Reading side-chain changes in a minibinder against a glyoxalase-like protein

A methionine, flanked along its strand by a valine and an arginine, marks this site on the target, a glyoxalase-like protein from Corynebacterium renale. The binder was a 67-residue miniprotein. All structures here were modeled, so every effect on binding is a prediction rather than a measurement.

Target sequence: MENLDHIVIAGPDLGELIDWFEELTGVRAIPGGRHDHGTENALVPLAEPKGAYVELIAAAEKPVEQNFFDVNGVKEPTPAAWAIHPDDLDAYAKEHGKGVVDMQRTAPDGTVLKWRLITPEVAPISTEPFAIDWGETPHPSQSGEATLRLESLEIKDDRIAVTFEGCATIGA

Starting binder: GENEELELPINPDGVKITVEEYKDGKYAKIRIGDDLILTITAEEDVKLTKEKVEHIILFVLQNFPIQ

Here is the predicted structure of the unmutated complex.
Amino acid sequence: MENLDHIVIAGPDLGELIDWFEELTGVRAIPGGRHDHGTENALVPLAEPKGAYVELIAAAEKPVEQNFFDVNGVKEPTPAAWAIHPDDLDAYAKEHGKGVVDMQRTAPDGTVLKWRLITPEVAPISTEPFAIDWGETPHPSQSGEATLRLESLEIKDDRIAVTFEGCATIGA
Amino acid sequence: GENEELELPINPDGVKITVEEYKDGKYAKIRIGDDLILTITAEEDVKLTKEKVEHIILFVLQNFPIQ
């Protein structure tokens, strides 16, 4: 789990997903906001690996038309994607024959935020990780106190299995 | 062609997507809304097709907030 950035768990309803995650782990996720493209999320920073986090995500009011991993047909909490932050994104891109996307956003206060990413292929469960170099952009894991520890992350051909310390495995 | 028009997917939420530059399968500069810019550069031996650009835009729309 070296260089793990985050794990994405999809569910049918964000509120129910937050409640379910708290029942499983004892940790209540922090709502992250609503994406303009019909999803909404909540975040859980991890104490181990330090600097990683969990994203709980669901379609908000209606089915999302354009998604990479499936959020519309999910009936139970499902690990759907994962991300890494390689030490050298350009070397990673060359090794995997992938292009780099340079991102730039101007915040309302005029601050320019830059980060870089490498996208995975489209899949209902994204077992290929996406790769991110956050640069100077604040990392989402800085959003709260981190107590939850990841015990294992298992990537199979068509599924992702996640186990938090002392908890039942998700996606087995 | 080198500067062919790139037809982008329609965003159901009405966010404007503009191709500011597209060059011969090697480079694309895309504006999403007022404040988000993507600069996509292919590796030397990897062609940046219109389909790949569209998939990257969809990935960004789904995984990163526009605001």

That methionine is the target's Met103. The binder's third strand paired with the target from Val100 to Thr106, laying binder Leu36, Leu38 and Ile40 over the target's Arg105, Met103 and Val101. The binder's helix and following loop covered the target's nearby Phe68, Trp115, Leu117 and Phe130. Each candidate was made from the best design so far and compared with it.

The first candidate, Ala42Gln, was predicted to bind more tightly than the start. Alanine, at the end of the binder's pairing strand, had made no steady contact, while glutamine brushed the target's Gly97, Lys98 and Gly99. A longer polar side chain may suit that exposed backbone, though such light contact explains little. The change was carried forward.

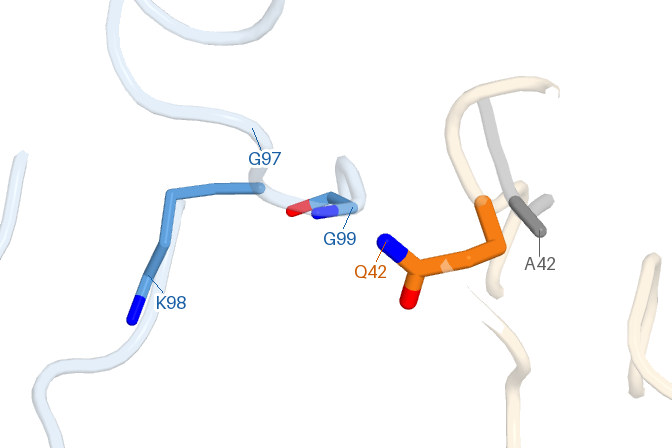
Ala42Gln beside target Gly97, Lys98 and Gly99, with the old side chain gray, the new one orange and target residues blue. The close-ups each come from a single predicted structure, whose polar contacts are dashed; only those that persist from model to model count as bonds in the text.

The binder bearing Ile40Leu and Leu61Glu was predicted to engage the target far less tightly. Leu40 kept the target's Val101 and added Met103. On the helix, Leu61 had only grazed target His37, whereas glutamate hydrogen-bonded to it and formed salt bridges with target Arg34 and Arg105. However, the binder shifted and lost contact with target Lys94, Gly97 and Thr119. Either change could have been responsible.

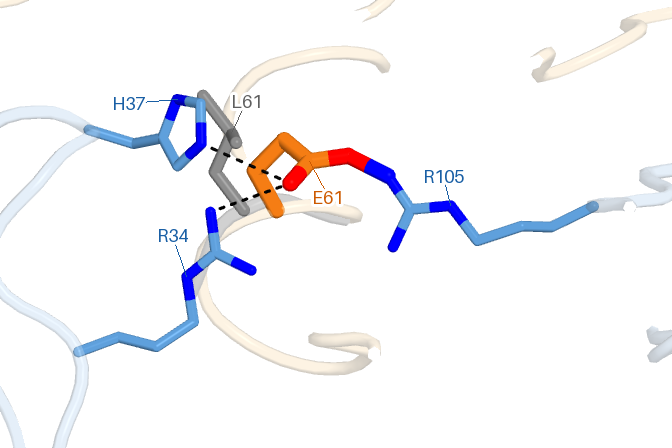
Leu61Glu with target Arg34, His37 and Arg105, the old binder overlaid on the new pose.

For Gln62Glu, predicted affinity was retained. In the best design so far, this helix glutamine touched the target's Val71. Glutamate instead lay against target Asn67 and hydrogen-bonded to the backbone of Phe68, while its own backbone bonded to target His35. Similar length and polarity probably made it a fair substitute, but Gln62 stayed.

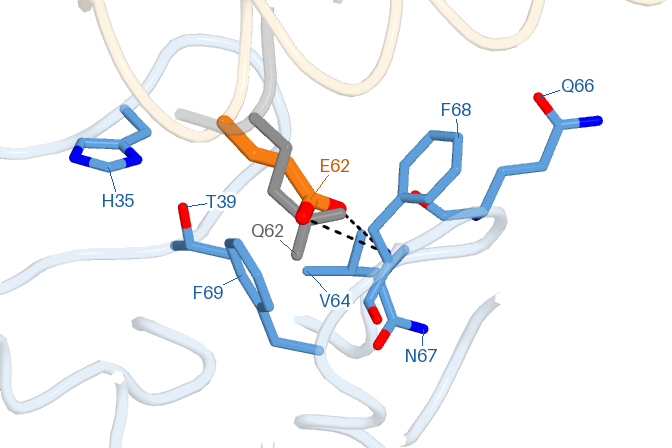
Gln62Glu among target His35, Asn67, Phe68 and Phe69.

With Val60Leu, computed affinity fell sharply. Valine had rested on the target's Met103 from the binder's helix, and the leucine version could not be placed with confidence. Leucine branches farther from the backbone, which may fit this spot badly, but there were no reliable contacts to check that against.

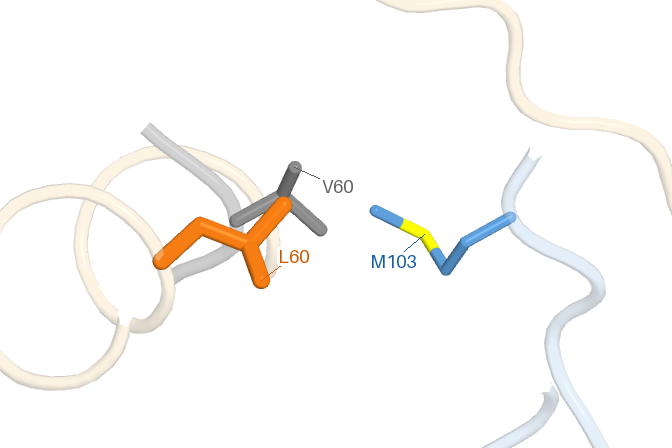
Val60Leu next to target Met103.

The Leu38Glu and Lys52Ser variant was predicted to bind much more weakly. Binder position 52 made no steady contact either way. Leu38 had covered the target's Val101 and Met103, but glutamate formed a salt bridge with target Arg105, and the strand pairing slid by two residues. I would suspect that the charge was unwelcome on the nonpolar patch, though it was not tested alone.

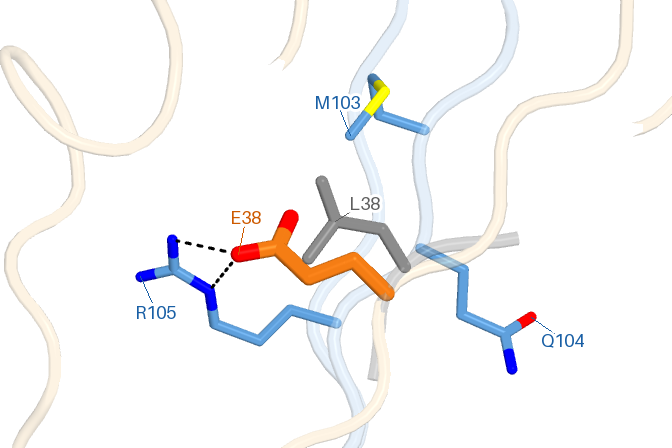
Leu38Glu near target Met103, Gln104 and Arg105, the old binder overlaid on the new pose.

A binder carrying Phe59Met and Val60Ile engaged the target about as tightly as the best design so far in the model, and was not kept. Met59 held on to the target's Thr119, Pro120 and Phe130, trading Phe68 and Leu117 for Val122. Ile60 kept target Met103 and added Val101, Leu117 and Thr119. Isoleucine branches like valine, which may be why it was tolerated here when leucine alone was not.

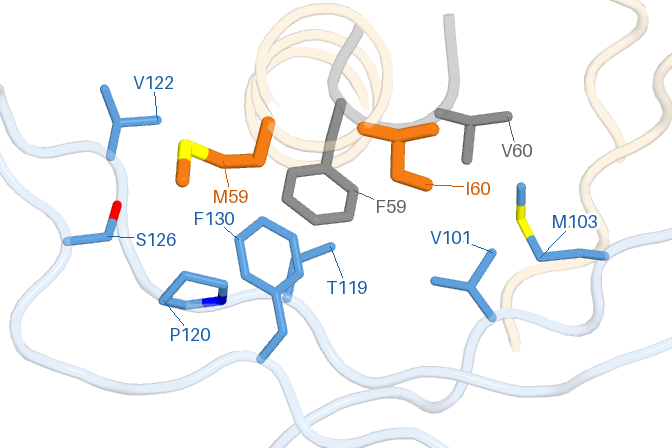
Phe59Met and Val60Ile against target Val101, Met103, Thr119, Pro120 and Phe130.

Thr39Asn with Phe64Met left predicted affinity intact, and neither was adopted. Binder residue 39 paired with the target's Asp102 through its backbone, which asparagine could do equally well. In the loop after the helix, Met64 kept target Leu117 and exchanged Trp115 for Phe130, apparently supplying enough nonpolar surface.

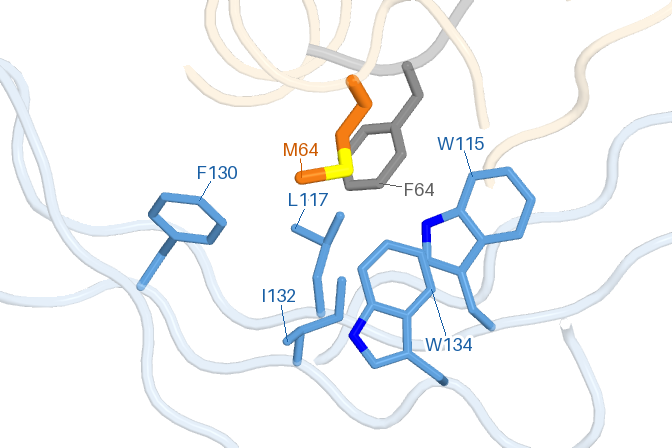
Phe64Met near target Trp115, Leu117 and Phe130.

With Asp35Leu and Leu58Asp, expected affinity dropped steeply. Binder Asp35 had paired with the backbone of target Thr106, and Leu58 on the helix had lightly touched target Asn67 and Phe68. No trustworthy arrangement emerged for the new complex. Aspartate is a poor helix former and could have unsettled the binder, but the two effects cannot be separated.

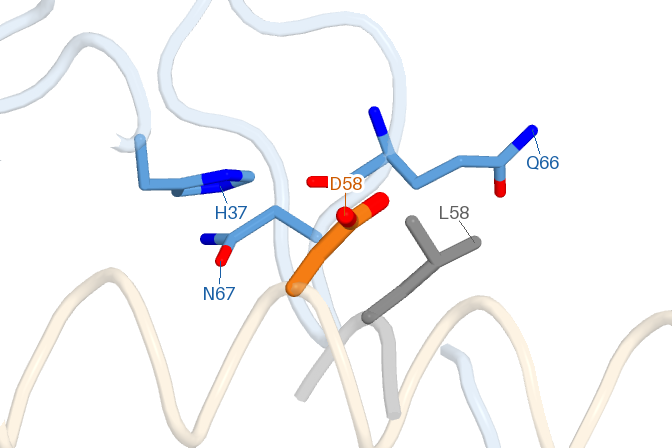
Leu58Asp beside target His37, Gln66 and Asn67.

The Phe59His variant was predicted to bind less tightly. Histidine still met the target's Phe68, Thr119 and Phe130, but lost Leu117 and Pro120. Since methionine had been tolerated here alongside Val60Ile, the pocket seems to care more about nonpolar character than about having a ring.

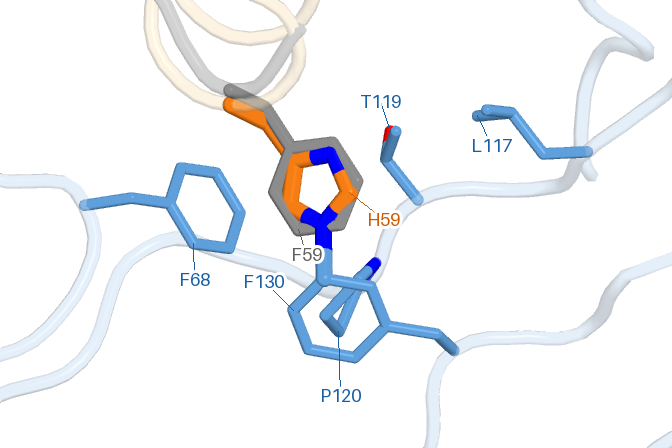
Phe59His among target Phe68, Leu117, Thr119, Pro120 and Phe130.

The binder bearing Ile10Val was modeled as engaging the target about as tightly as before. This loop isoleucine had no steady contact, and valine only skimmed the target's Glu65. One carbon fewer at the rim evidently mattered little, and Ile10 remained.

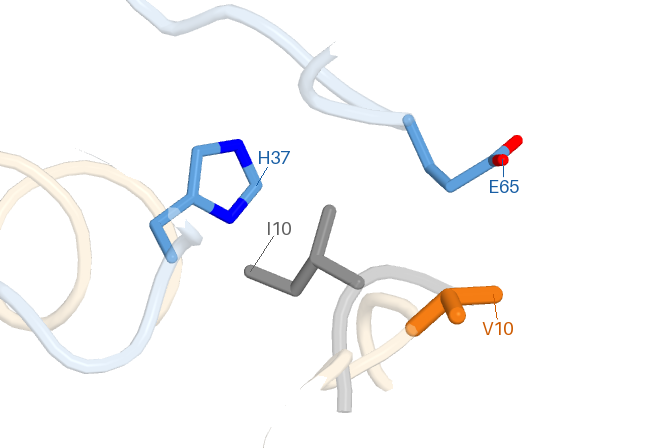
Ile10Val near target His37 and Glu65.

Pro65Glu likewise preserved predicted affinity and was set aside. Glutamate lost the loop proline's contact with target His35 but kept the backbone hydrogen bond to target Arg105, which did not seem to need a particular side chain.

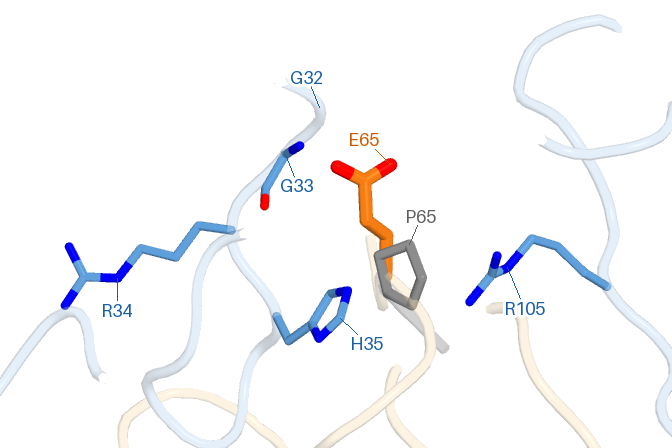
Pro65Glu beside target Arg34, His35 and Arg105.

With Glu43Asp and Ile66Phe, both in binder loops, computed affinity fell. Glu43 had lain against the target's Ala93 and Lys94, whereas the shorter aspartate just reached Lys98 and Gly99. Ile66 had grazed target Arg105, and phenylalanine went to Thr137. The binder moved, its Leu38 leaving target Val101 and its Phe59 leaving Thr119. Those losses may explain the result, without showing which change caused them.

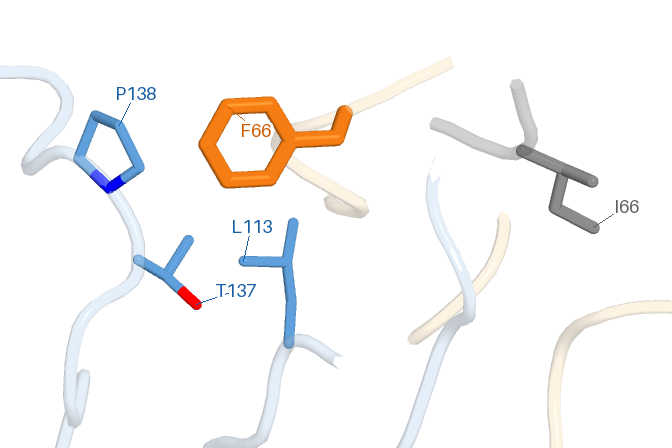
Ile66Phe with target Leu113, Thr137 and Pro138, the old binder overlaid on the new pose.

The Ile56Phe variant was predicted to bind more weakly. Both side chains reached from the helix to the target's Val101 and Thr119, but with phenylalanine the binder shifted and its Asp35 lost the pairing with target Thr106. The ring was probably too bulky for the space.

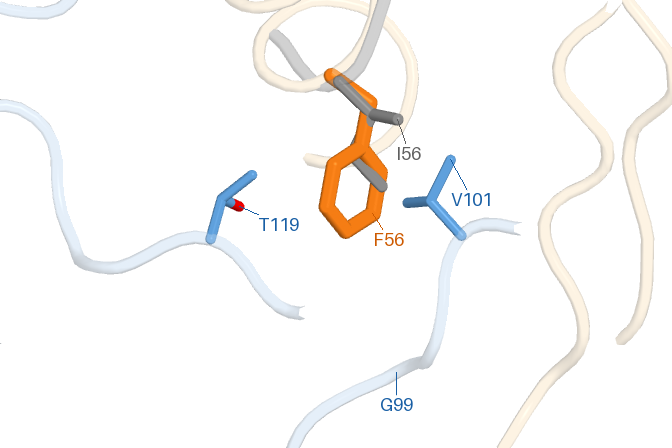
Ile56Phe over target Gly99, Val101 and Thr119.

The binder bearing Glu5Gly and Asp35His was predicted to engage the target more tightly, and became the best design so far. Loop position 5 had no steady contact before or after, and His35 made the same backbone bond to target Thr106 as aspartate had. Elsewhere, binder Pro12 gained the target's His37 and Lys62, and binder Leu58 settled against Phe68. The changed residues' own contacts do not explain the gain, and neither can be credited alone.

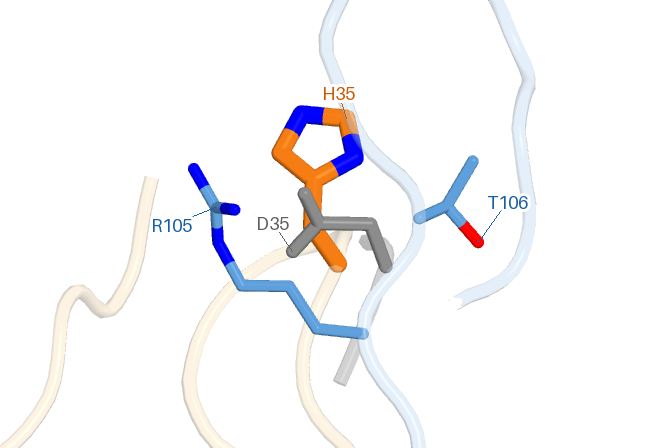
Asp35His beside target Arg105 and Thr106.

For Gln62Asn with Ile66Arg, predicted affinity was greatly diminished. In the new best design, Gln62 hydrogen-bonded to the target's Asn67 and to the backbone of Phe68 and Phe69. Asparagine still touched Asn67 but lost those bonds, bonding to the backbone of target Gln66 instead. Arg66 gave up isoleucine's contact with target His37 for a salt bridge to Asp36. Shorter reach at binder position 62 is a plausible cause, though the arginine may have contributed.

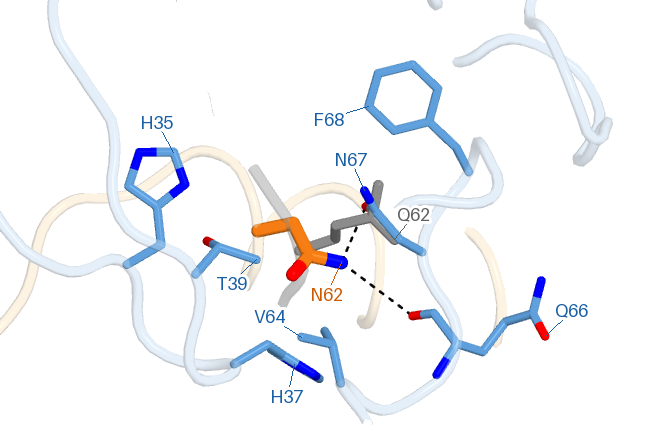
Gln62Asn among target Thr39, Gln66, Asn67 and Phe68.

With Lys23Asp and Leu36Met, expected affinity stayed about where it was, so neither was kept. Position 23, on the binder's first strand, made no steady contact with either charge. Met36 lay over the target's Met103 and Arg105 just as leucine had, suggesting that a flexible nonpolar chain was sufficient.

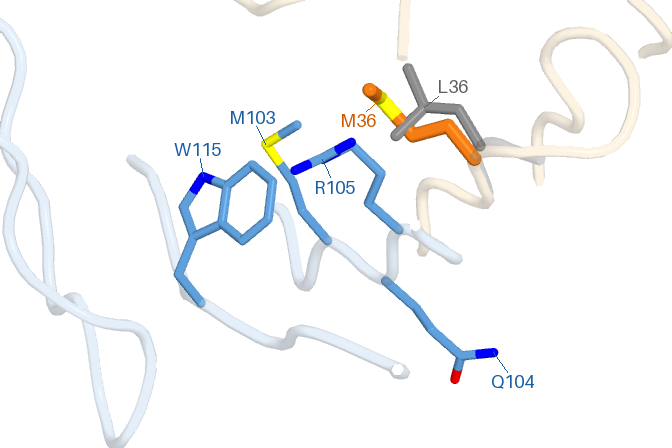
Leu36Met near target Met103, Arg105 and Trp115.

The Leu36Glu and Phe64Met variant was predicted to bind far less tightly. Glu36 left the target's Met103 and formed a salt bridge with Arg105, while Met64 kept target Trp115 and exchanged Leu117 for Trp134. The strand pairing again slipped by two residues. Phe64Met had been tolerated in an earlier pair, so the glutamate is the likelier cause.

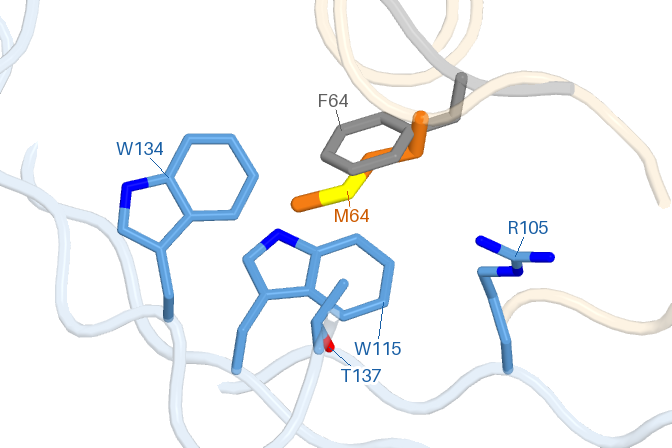
Phe64Met with target Arg105, Trp115 and Trp134, the old binder overlaid on the new pose.

The binder bearing Gln62Arg was modeled as engaging the target less tightly. Arginine lay along the target's Asn67, Phe68 and Phe69 and still bonded to the backbone of Phe69, but glutamine's hydrogen bonds to Asn67 and the Phe68 backbone were gone. Arginine's side chain only donates hydrogen bonds, whereas glutamine and the tolerated glutamate can accept them, which may be what this loop needs.

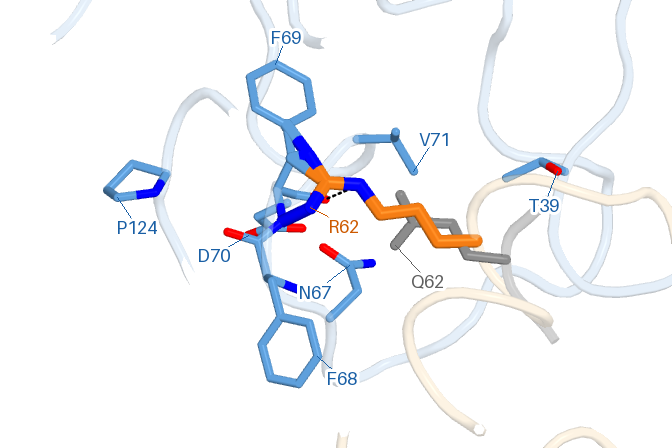
Gln62Arg beside target Thr39, Asn67, Phe68 and Phe69.

Phe64Arg together with Gln67Ser greatly reduced predicted affinity. Arg64 abandoned phenylalanine's place on the target's Trp115 and Leu117 for a salt bridge with target Asp36. At the binder's end, Ser67 lost the backbone bond glutamine had made to target Arg105. Uncovering the nonpolar patch seems the more likely cost, but the changes were only tried together.

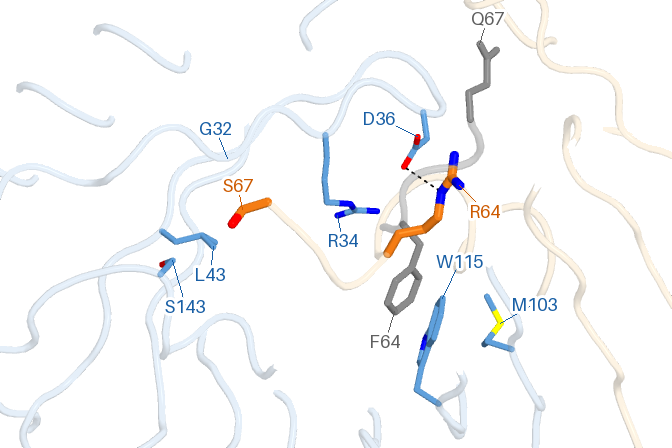
Phe64Arg and Gln67Ser near target Arg34, Asp36, Met103 and Trp115.

The best design overall carried Glu5Gly, Asp35His and Ala42Gln. It was predicted to bind far more tightly than the start, with a confidently modeled interface.

Final binder: GENEGLELPINPDGVKITVEEYKDGKYAKIRIGDHLILTITQEEDVKLTKEKVEHIILFVLQNFPIQ

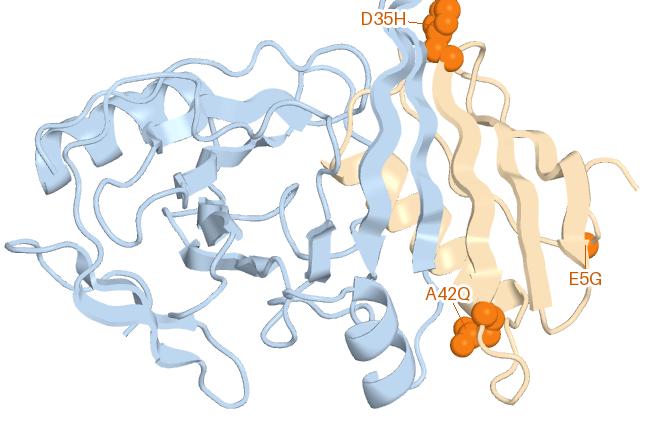
The final complex, with the target pale blue, the binder pale orange and side chains that differ from the start as orange spheres.

For this target, the predictions favor a binder strand, residues 35 to 41, paired in register with the target's Thr106 to Val100, and glutamine at binder position 42. Binder positions 36, 38 and 40 should offer nonpolar side chains to the target's Met103 and Val101, with methionine apparently acceptable at 36. On the binder's helix, the models favor isoleucine over phenylalanine at 56, and valine or perhaps isoleucine over leucine at 60. Binder positions 59 and 64 suit phenylalanine, or possibly methionine, against the target's Phe68, Trp115, Leu117 and Phe130. Binder position 62 prefers a polar side chain of glutamine's length that can bond to the target's Asn67 to Phe69 loop.

The predictions argue against extra bulk at binder positions 56 and 60, a polar ring at 59, and trading nonpolar contacts for charge. Every candidate that turned a nonpolar residue into a salt-bridge partner for the target's Arg34, Asp36 or Arg105 was predicted to bind far more weakly, although each also carried a second change.